A two-helix minibinder against a siderophore-interacting protein domain

The target was the C-terminal domain-containing siderophore-interacting protein of a Microbacteriaceae bacterium, possibly represented by a single domain. Its site comprised a helix bearing small nonpolar, hydroxyl and acidic side chains, together with neighboring loops.

Target sequence: MTIQPRSDHSGHKVNEANHKHRVQFLIGGDESALPELEAVLSTLPLCATGRVFVEVESEDEIGLLDVPPRMTVTWLPRSRRSGAPGSGASCAQGEAFSRAIRAWAAEMLCADPEEAHIWLGGHYRGVAEAHDYLTTSLGVAADVIQTPPAYRLGVSR

Starting binder, 68 residues: MSRRERERRTIIAMQGALEPLVEQGALLGIDLPPPIEVDPDTVPYAEYRRYFRRSVRGAARRFRAALA

This is the structural model for those sequences.
Amino acid sequence: MTIQPRSDHSGHKVNEANHKHRVQFLIGGDESALPELEAVLSTLPLCATGRVFVEVESEDEIGLLDVPPRMTVTWLPRSRRSGAPGSGASCAQGEAFSRAIRAWAAEMLCADPEEAHIWLGGHYRGVAEAHDYLTTSLGVAADVIQTPPAYRLGVSR
Amino acid sequence: MSRRERERRTIIAMQGALEPLVEQGALLGIDLPPPIEVDPDTVPYAEYRRYFRRSVRGAARRFRAALA
């Protein structure tokens, strides 16, 4: 049995997947990670598909992202979402982010979790909650999920 | 934290995001310009954000051309 991780791009400048492939990405972040998220988006191939979720405090923070043409950006303003019922309070930081990622992934990744590349940045609560769901509920391999190294998610020990 | 402190933290995050991007470019043989170091306390936020977005867009063009 041969399992070969694709570890580098240096030997392959050509588009080796041009004949079959959707490269599916799930990119999630919040306003604190938005610069990192924008940098990640700049590294994606033009054929990338999938979804970008960005949680922000309010509608005033919704902006424009340069994404590959086959990806969709969904903005998640906390001020437009319920936190605790009956309070009128907005969602806690990370809550909208985690809900959206879990809902999208449950629909889009449950049949084929091995062909996705996932990047999560932002507040620990949302990132950790989404990571746990992806790995334990959907069986997504931890090595295709990138998270802030300081959070130590998916790392043995 | 409020108002101006958020802008300052964002400028620091933008600087931090550009350095790994340049390093990734180098590994792929793409010579991206080194990031301009700024003082987060003095640089106008709108000007640095514009620089950041231009840098990221330029990198995206270079990465995508290299993969084409």

All structures and binding outcomes here were computed, and none was tested by experiment. Each mutant was compared with its parent, the best design up to that point.

Initially, the binder's first helix placed Ala13, Met14 and Ala17 on target Pro35, Leu21 on Ala39, and Gln24 on Thr43. From its second helix, Phe52, Ala60, Phe63 and Leu67 lay along the target from Pro35 to Pro45, while Arg57 and Arg64 made polar contacts.

With A60N+R64A+A66P, predicted affinity went sharply down, and no reliable complex emerged. In the parent's second helix, Ala60 had rested on target Ser42, while Arg64 had hydrogen-bonded to the backbone of target Leu41 and Leu44 and lain against Leu46. Alanine cannot supply those bonds, and proline at the noncontacting position 66 may have disrupted the helix.

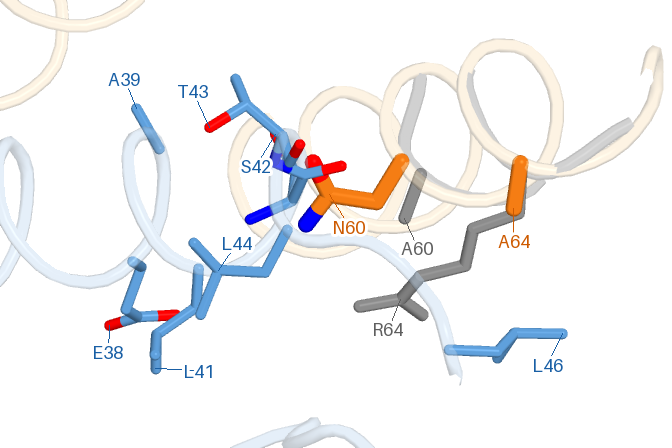
R64A and A60N near target Leu41, Ser42 and Leu46, overlaid on the parent's pose, with old side chains gray, new ones orange and target residues blue. These views use one predicted model apiece and draw its polar contacts as dashes; the discussion ignores those that don't recur across predictions.

A binder carrying R6A+F52V+R64F was expected to bind far less strongly, and its placement was uncertain. Binder Arg6 had only grazed target Glu61, but Phe52 had covered target Pro35 and Glu38. Valine offers less surface, and phenylalanine lacks the hydrogen-bond donors of Arg64; either loss could have mattered.

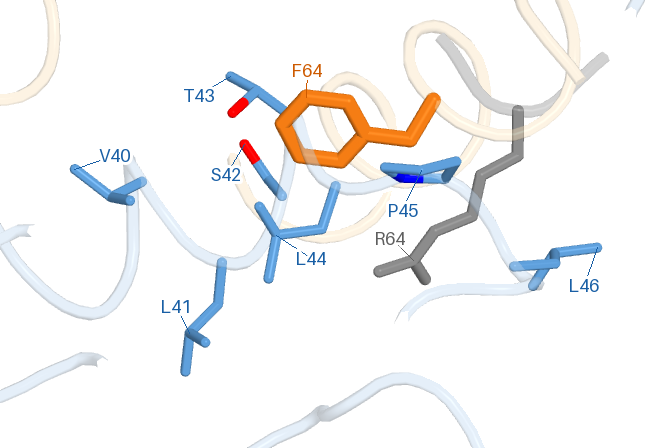
R64F near target Leu41, Leu44 and Leu46, overlaid on the parent's pose.

M14Y+P20R+L67R amounted to a predicted setback. Binder Tyr14 stayed on target Pro35, Arg20 formed a new salt bridge with target Glu36, and Arg67 kept the contact with target Pro45 while hydrogen-bonding to the Thr43 backbone. Binder Arg64, however, lost its backbone bonds. Added polar contacts did not ensure a better interface, perhaps because they competed with water.

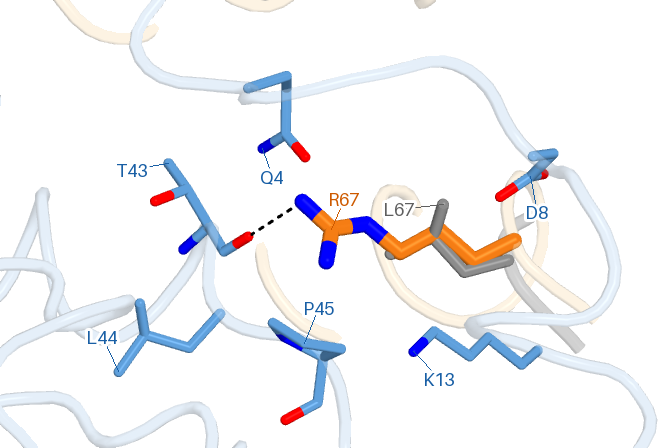
L67R beside target Thr43, Leu44 and Pro45.

For R6K+L21F+R53L, the computed verdict was a heavy loss, without a dependable pose. Binder Arg6 and Arg53 had made only glancing contacts, whereas Leu21 had sat on target Ala39. A rigid ring might have fitted poorly there, although the mutations were not separated.

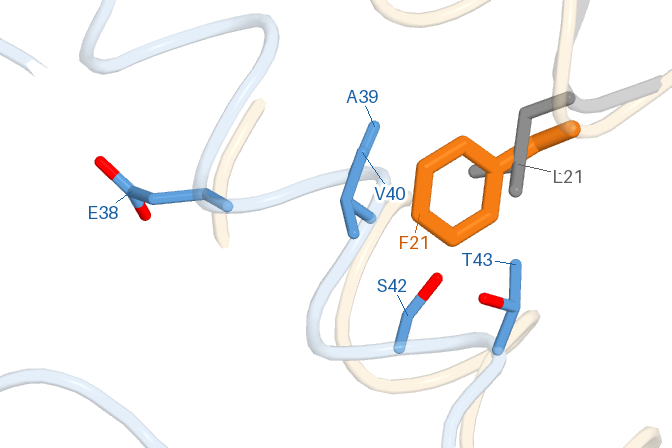
L21F near target Ala39 and Thr43, overlaid on the parent's pose.

The Q15M+G16P+I30L mutant was modelled as a much weaker binder than its parent and could not be placed with confidence. None of these binder positions had steadily touched the target. Proline, which lacks a backbone amide hydrogen, plausibly distorted the first helix at position 16.

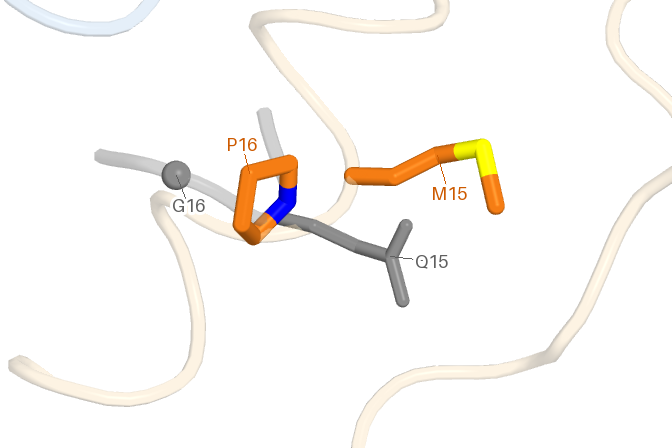
Q15M and G16P, with no target residue near enough to draw.

With R64S, predicted affinity fell steeply, and no convincing complex remained. This single mutation isolated the importance of binder Arg64. Serine was presumably too short to reach the target backbone at Leu41 and Leu44 or to cover Leu46.

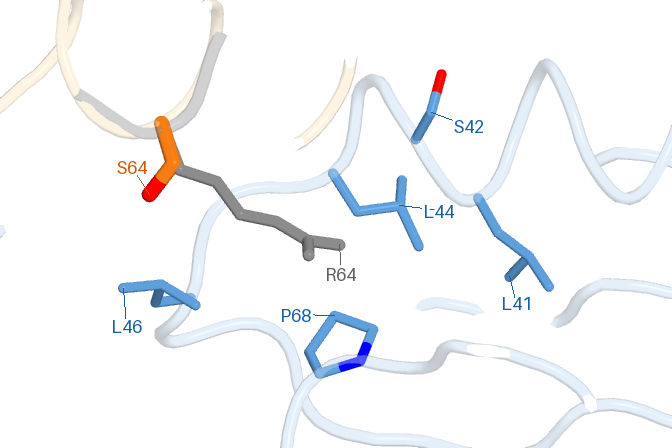
R64S near target Leu41, Leu44 and Leu46, overlaid on the parent's pose.

A binder carrying I36R+G58A was expected to bind more strongly, and it became the parent. Neither binder position steadily touched the target before or after, and Arg64 even lost its backbone hydrogen bonds, so the contacts did not explain the gain. Alanine may have steadied the second helix, or arginine may have suited the connecting loop.

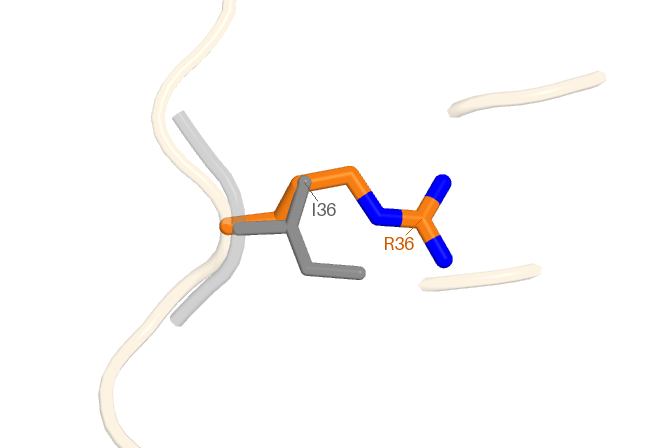
I36R, with no target residue near enough to draw.

Q15M+Q24R+G25A, all in the first helix, amounted to a predicted improvement and were carried forward. Binder Arg24 packed on target Thr43, as glutamine had, and added a hydrogen bond to it. Met15 and Ala25 made no steady contact but may have favored the helix. Elsewhere, binder Val56 met target Glu38 and Arg64 formed a salt bridge with target Asp66, while Leu21 left target Ala39. No one mutation could be credited.

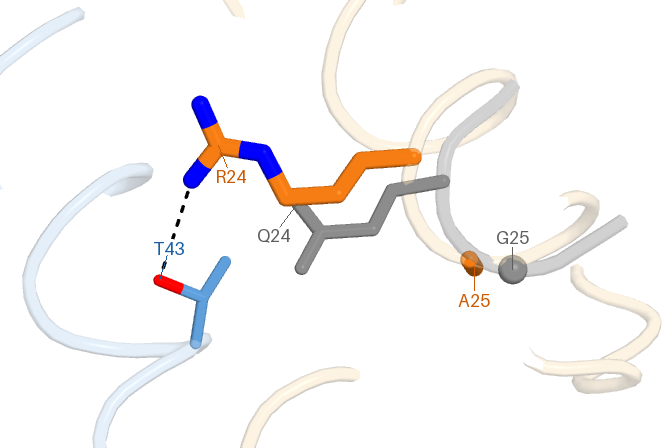
Q24R and G25A, shown with target Thr43.

For R24I+R64Y, the computed verdict was a large loss, with no trustworthy pose. Isoleucine could not reproduce the hydrogen bond from binder Arg24 to target Thr43. Tyrosine lacked the charge with which binder Arg64, lying on target Leu46, had paired with Asp66.

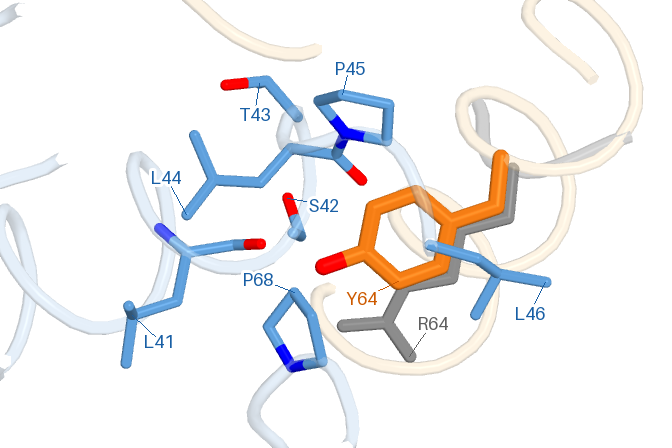
R64Y near target Leu44, Pro45 and Leu46, overlaid on the parent's pose.

The P20W mutant was modelled as a stronger binder than its parent and replaced it. Binder Pro20 had made no steady contact, but tryptophan spread across target Ala39, Val40 and Thr43. Binder Leu21 returned to Ala39, while Arg24 loosened from Thr43 and Arg53 lost a bond to the backbone of target Leu64. The broad indole probably buried this patch of small side chains, and removing proline may also have regularized the first helix.

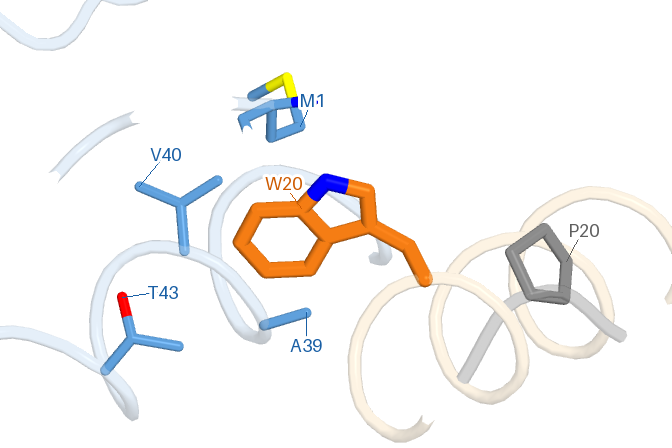
P20W with target Ala39, Val40 and Thr43.

With A17W, predicted affinity went far down. Binder Ala17 had sat on target Pro35; tryptophan instead reached target Glu36, Ala39 and Val40, and binder Ala13 also lost Pro35. A new salt bridge from binder Arg49 to target Glu38 and a restored bond from Arg64 to the target Leu41 backbone did not compensate. The ring probably wedged apart closely fitting helices.

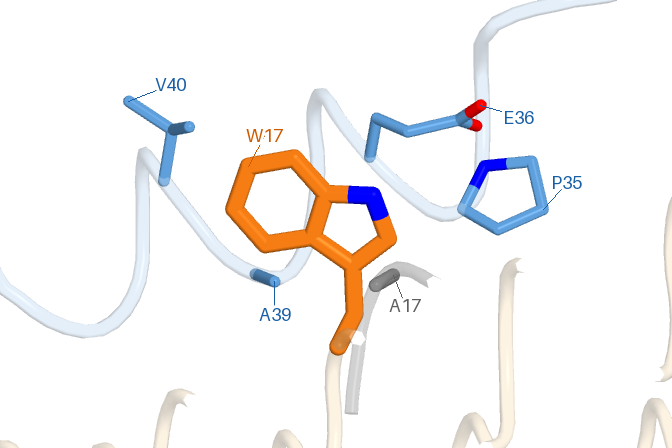
A17W with target Pro35, Glu36, Ala39 and Val40.

A binder carrying A17P+R24A+F52Y was expected to bind much less strongly, and no pose was reliable. Binder Ala17 and Phe52 had both touched target Pro35, whereas Arg24 by then only brushed target Thr43. A helix kinked by proline or a poorly accommodated tyrosine hydroxyl could have been responsible.

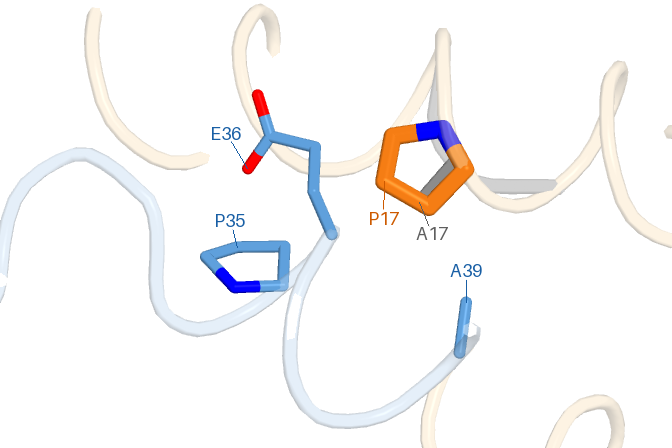
A17P near target Pro35, Glu36 and Ala39, overlaid on the parent's pose.

L21I+F52Q+F63L amounted to a severe predicted setback, leaving the binding mode unresolved. Binder Leu21, Phe52 and Phe63 had covered target Ala39, Pro35 and Thr43, respectively. Altered branching and the removal of aromatic rings probably eroded nonpolar packing, in unknown shares.

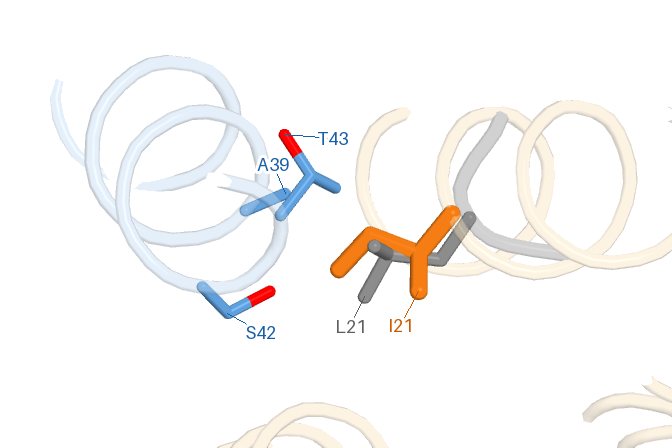
L21I near target Ala39, Ser42 and Thr43, overlaid on the parent's pose.

For M14L, the computed verdict was a loss. Leucine still touched target Pro35, but binder Arg64 lost its salt bridge to target Asp66, while Arg49 gained one to target Glu38. The unbranched, flexible methionine may have seated the binder better, though the local contacts showed no clear cause.

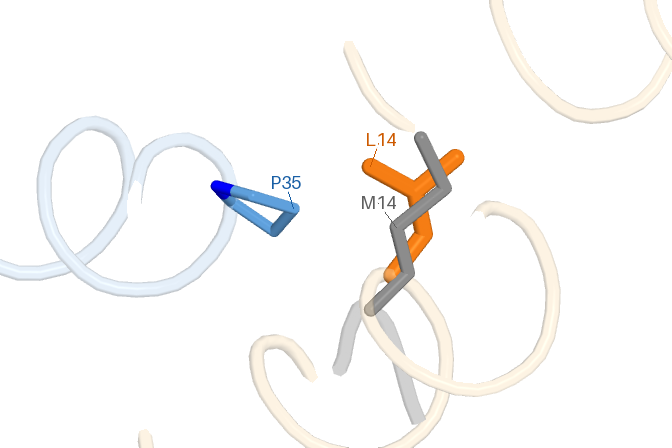
M14L beside target Pro35.

The A59K mutant was modelled as a weaker binder than its parent. Alanine, in the second helix, had just touched target Ser42, and lysine found no steady partner. The salt bridge to target Asp66 passed from binder Arg64 to Arg57, suggesting that these pairings were not equivalent.

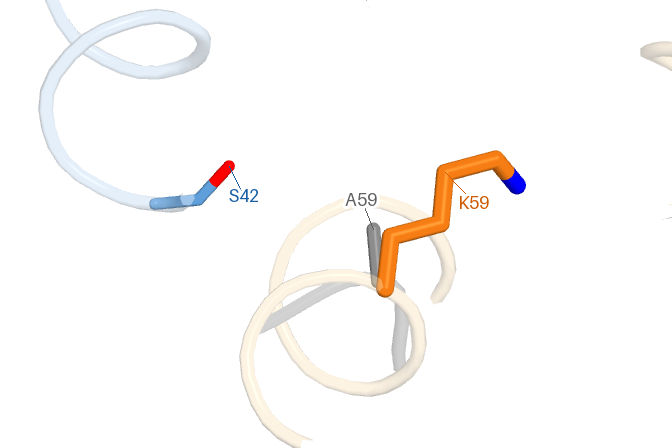
A59K near target Ser42.

With A17R+F63Y, predicted affinity dropped sharply, and the complex was poorly defined. Arginine, like tryptophan, may have been too large for the space binder Ala17 occupied against target Pro35. The hydroxyl added to binder Phe63, which had packed on target Thr43, could also have contributed.

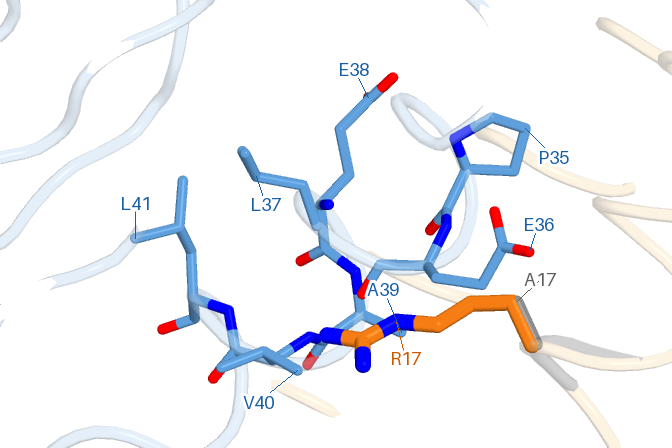
A17R near target Pro35, Glu36 and Ala39, overlaid on the parent's pose.

A binder carrying M14F+A60L+R64S was expected to bind less strongly, and it adopted a different pose. Binder residue 14 moved from target Pro35 to Ala39, and residue 60 from target Ser42 to Pro45, while Ser64 kept no steady contact with Leu46, Asp66 or any other target residue. The larger nonpolar side chains may have supported an alternative fit without Arg64.

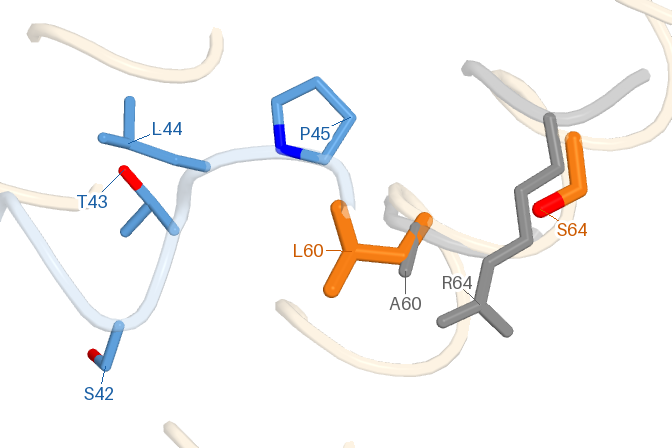
A60L and R64S near target Ser42, Thr43, Leu44 and Pro45, with the parent overlaid on the new pose.

The best design therefore combined Q15M+P20W+Q24R+G25A+I36R+G58A. It had a confidently modelled interface and was predicted to bind far better than the starting binder.

Final binder: MSRRERERRTIIAMMGALEWLVERAALLGIDLPPPREVDPDTVPYAEYRRYFRRSVRAAARRFRAALA

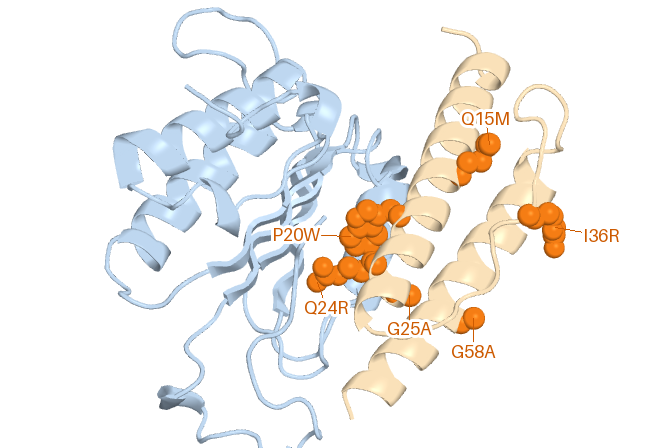
The final complex, with the target pale blue, the binder pale orange and side chains differing from the start as orange spheres.

The predictions favored close, largely nonpolar packing along the target helix. Target Pro35 was best served by small Ala13 and Ala17, flexible Met14 and aromatic Phe52 on the binder. The target's Ala39, Val40 and Thr43 patch suited a broad ring at binder position 20, flanked by Leu21 and Phe63. Binder Ala60 on target Ser42 and Leu67 on target Pro45 completed the surface, although these and the phenylalanines were never varied alone. Position 64 called for arginine, long enough to lie on target Leu46 and charged to pair with Asp66.

The predictions disfavored replacing Arg64, adding bulk at position 17, and placing leucine at 14 or lysine at 59. Every mutant that introduced a helical proline fared badly, while the accepted mutations removed proline and glycine from the helices. New salt bridges to target Glu36 or Glu38 appeared only in designs predicted to be weaker, and were no substitute for a close fit.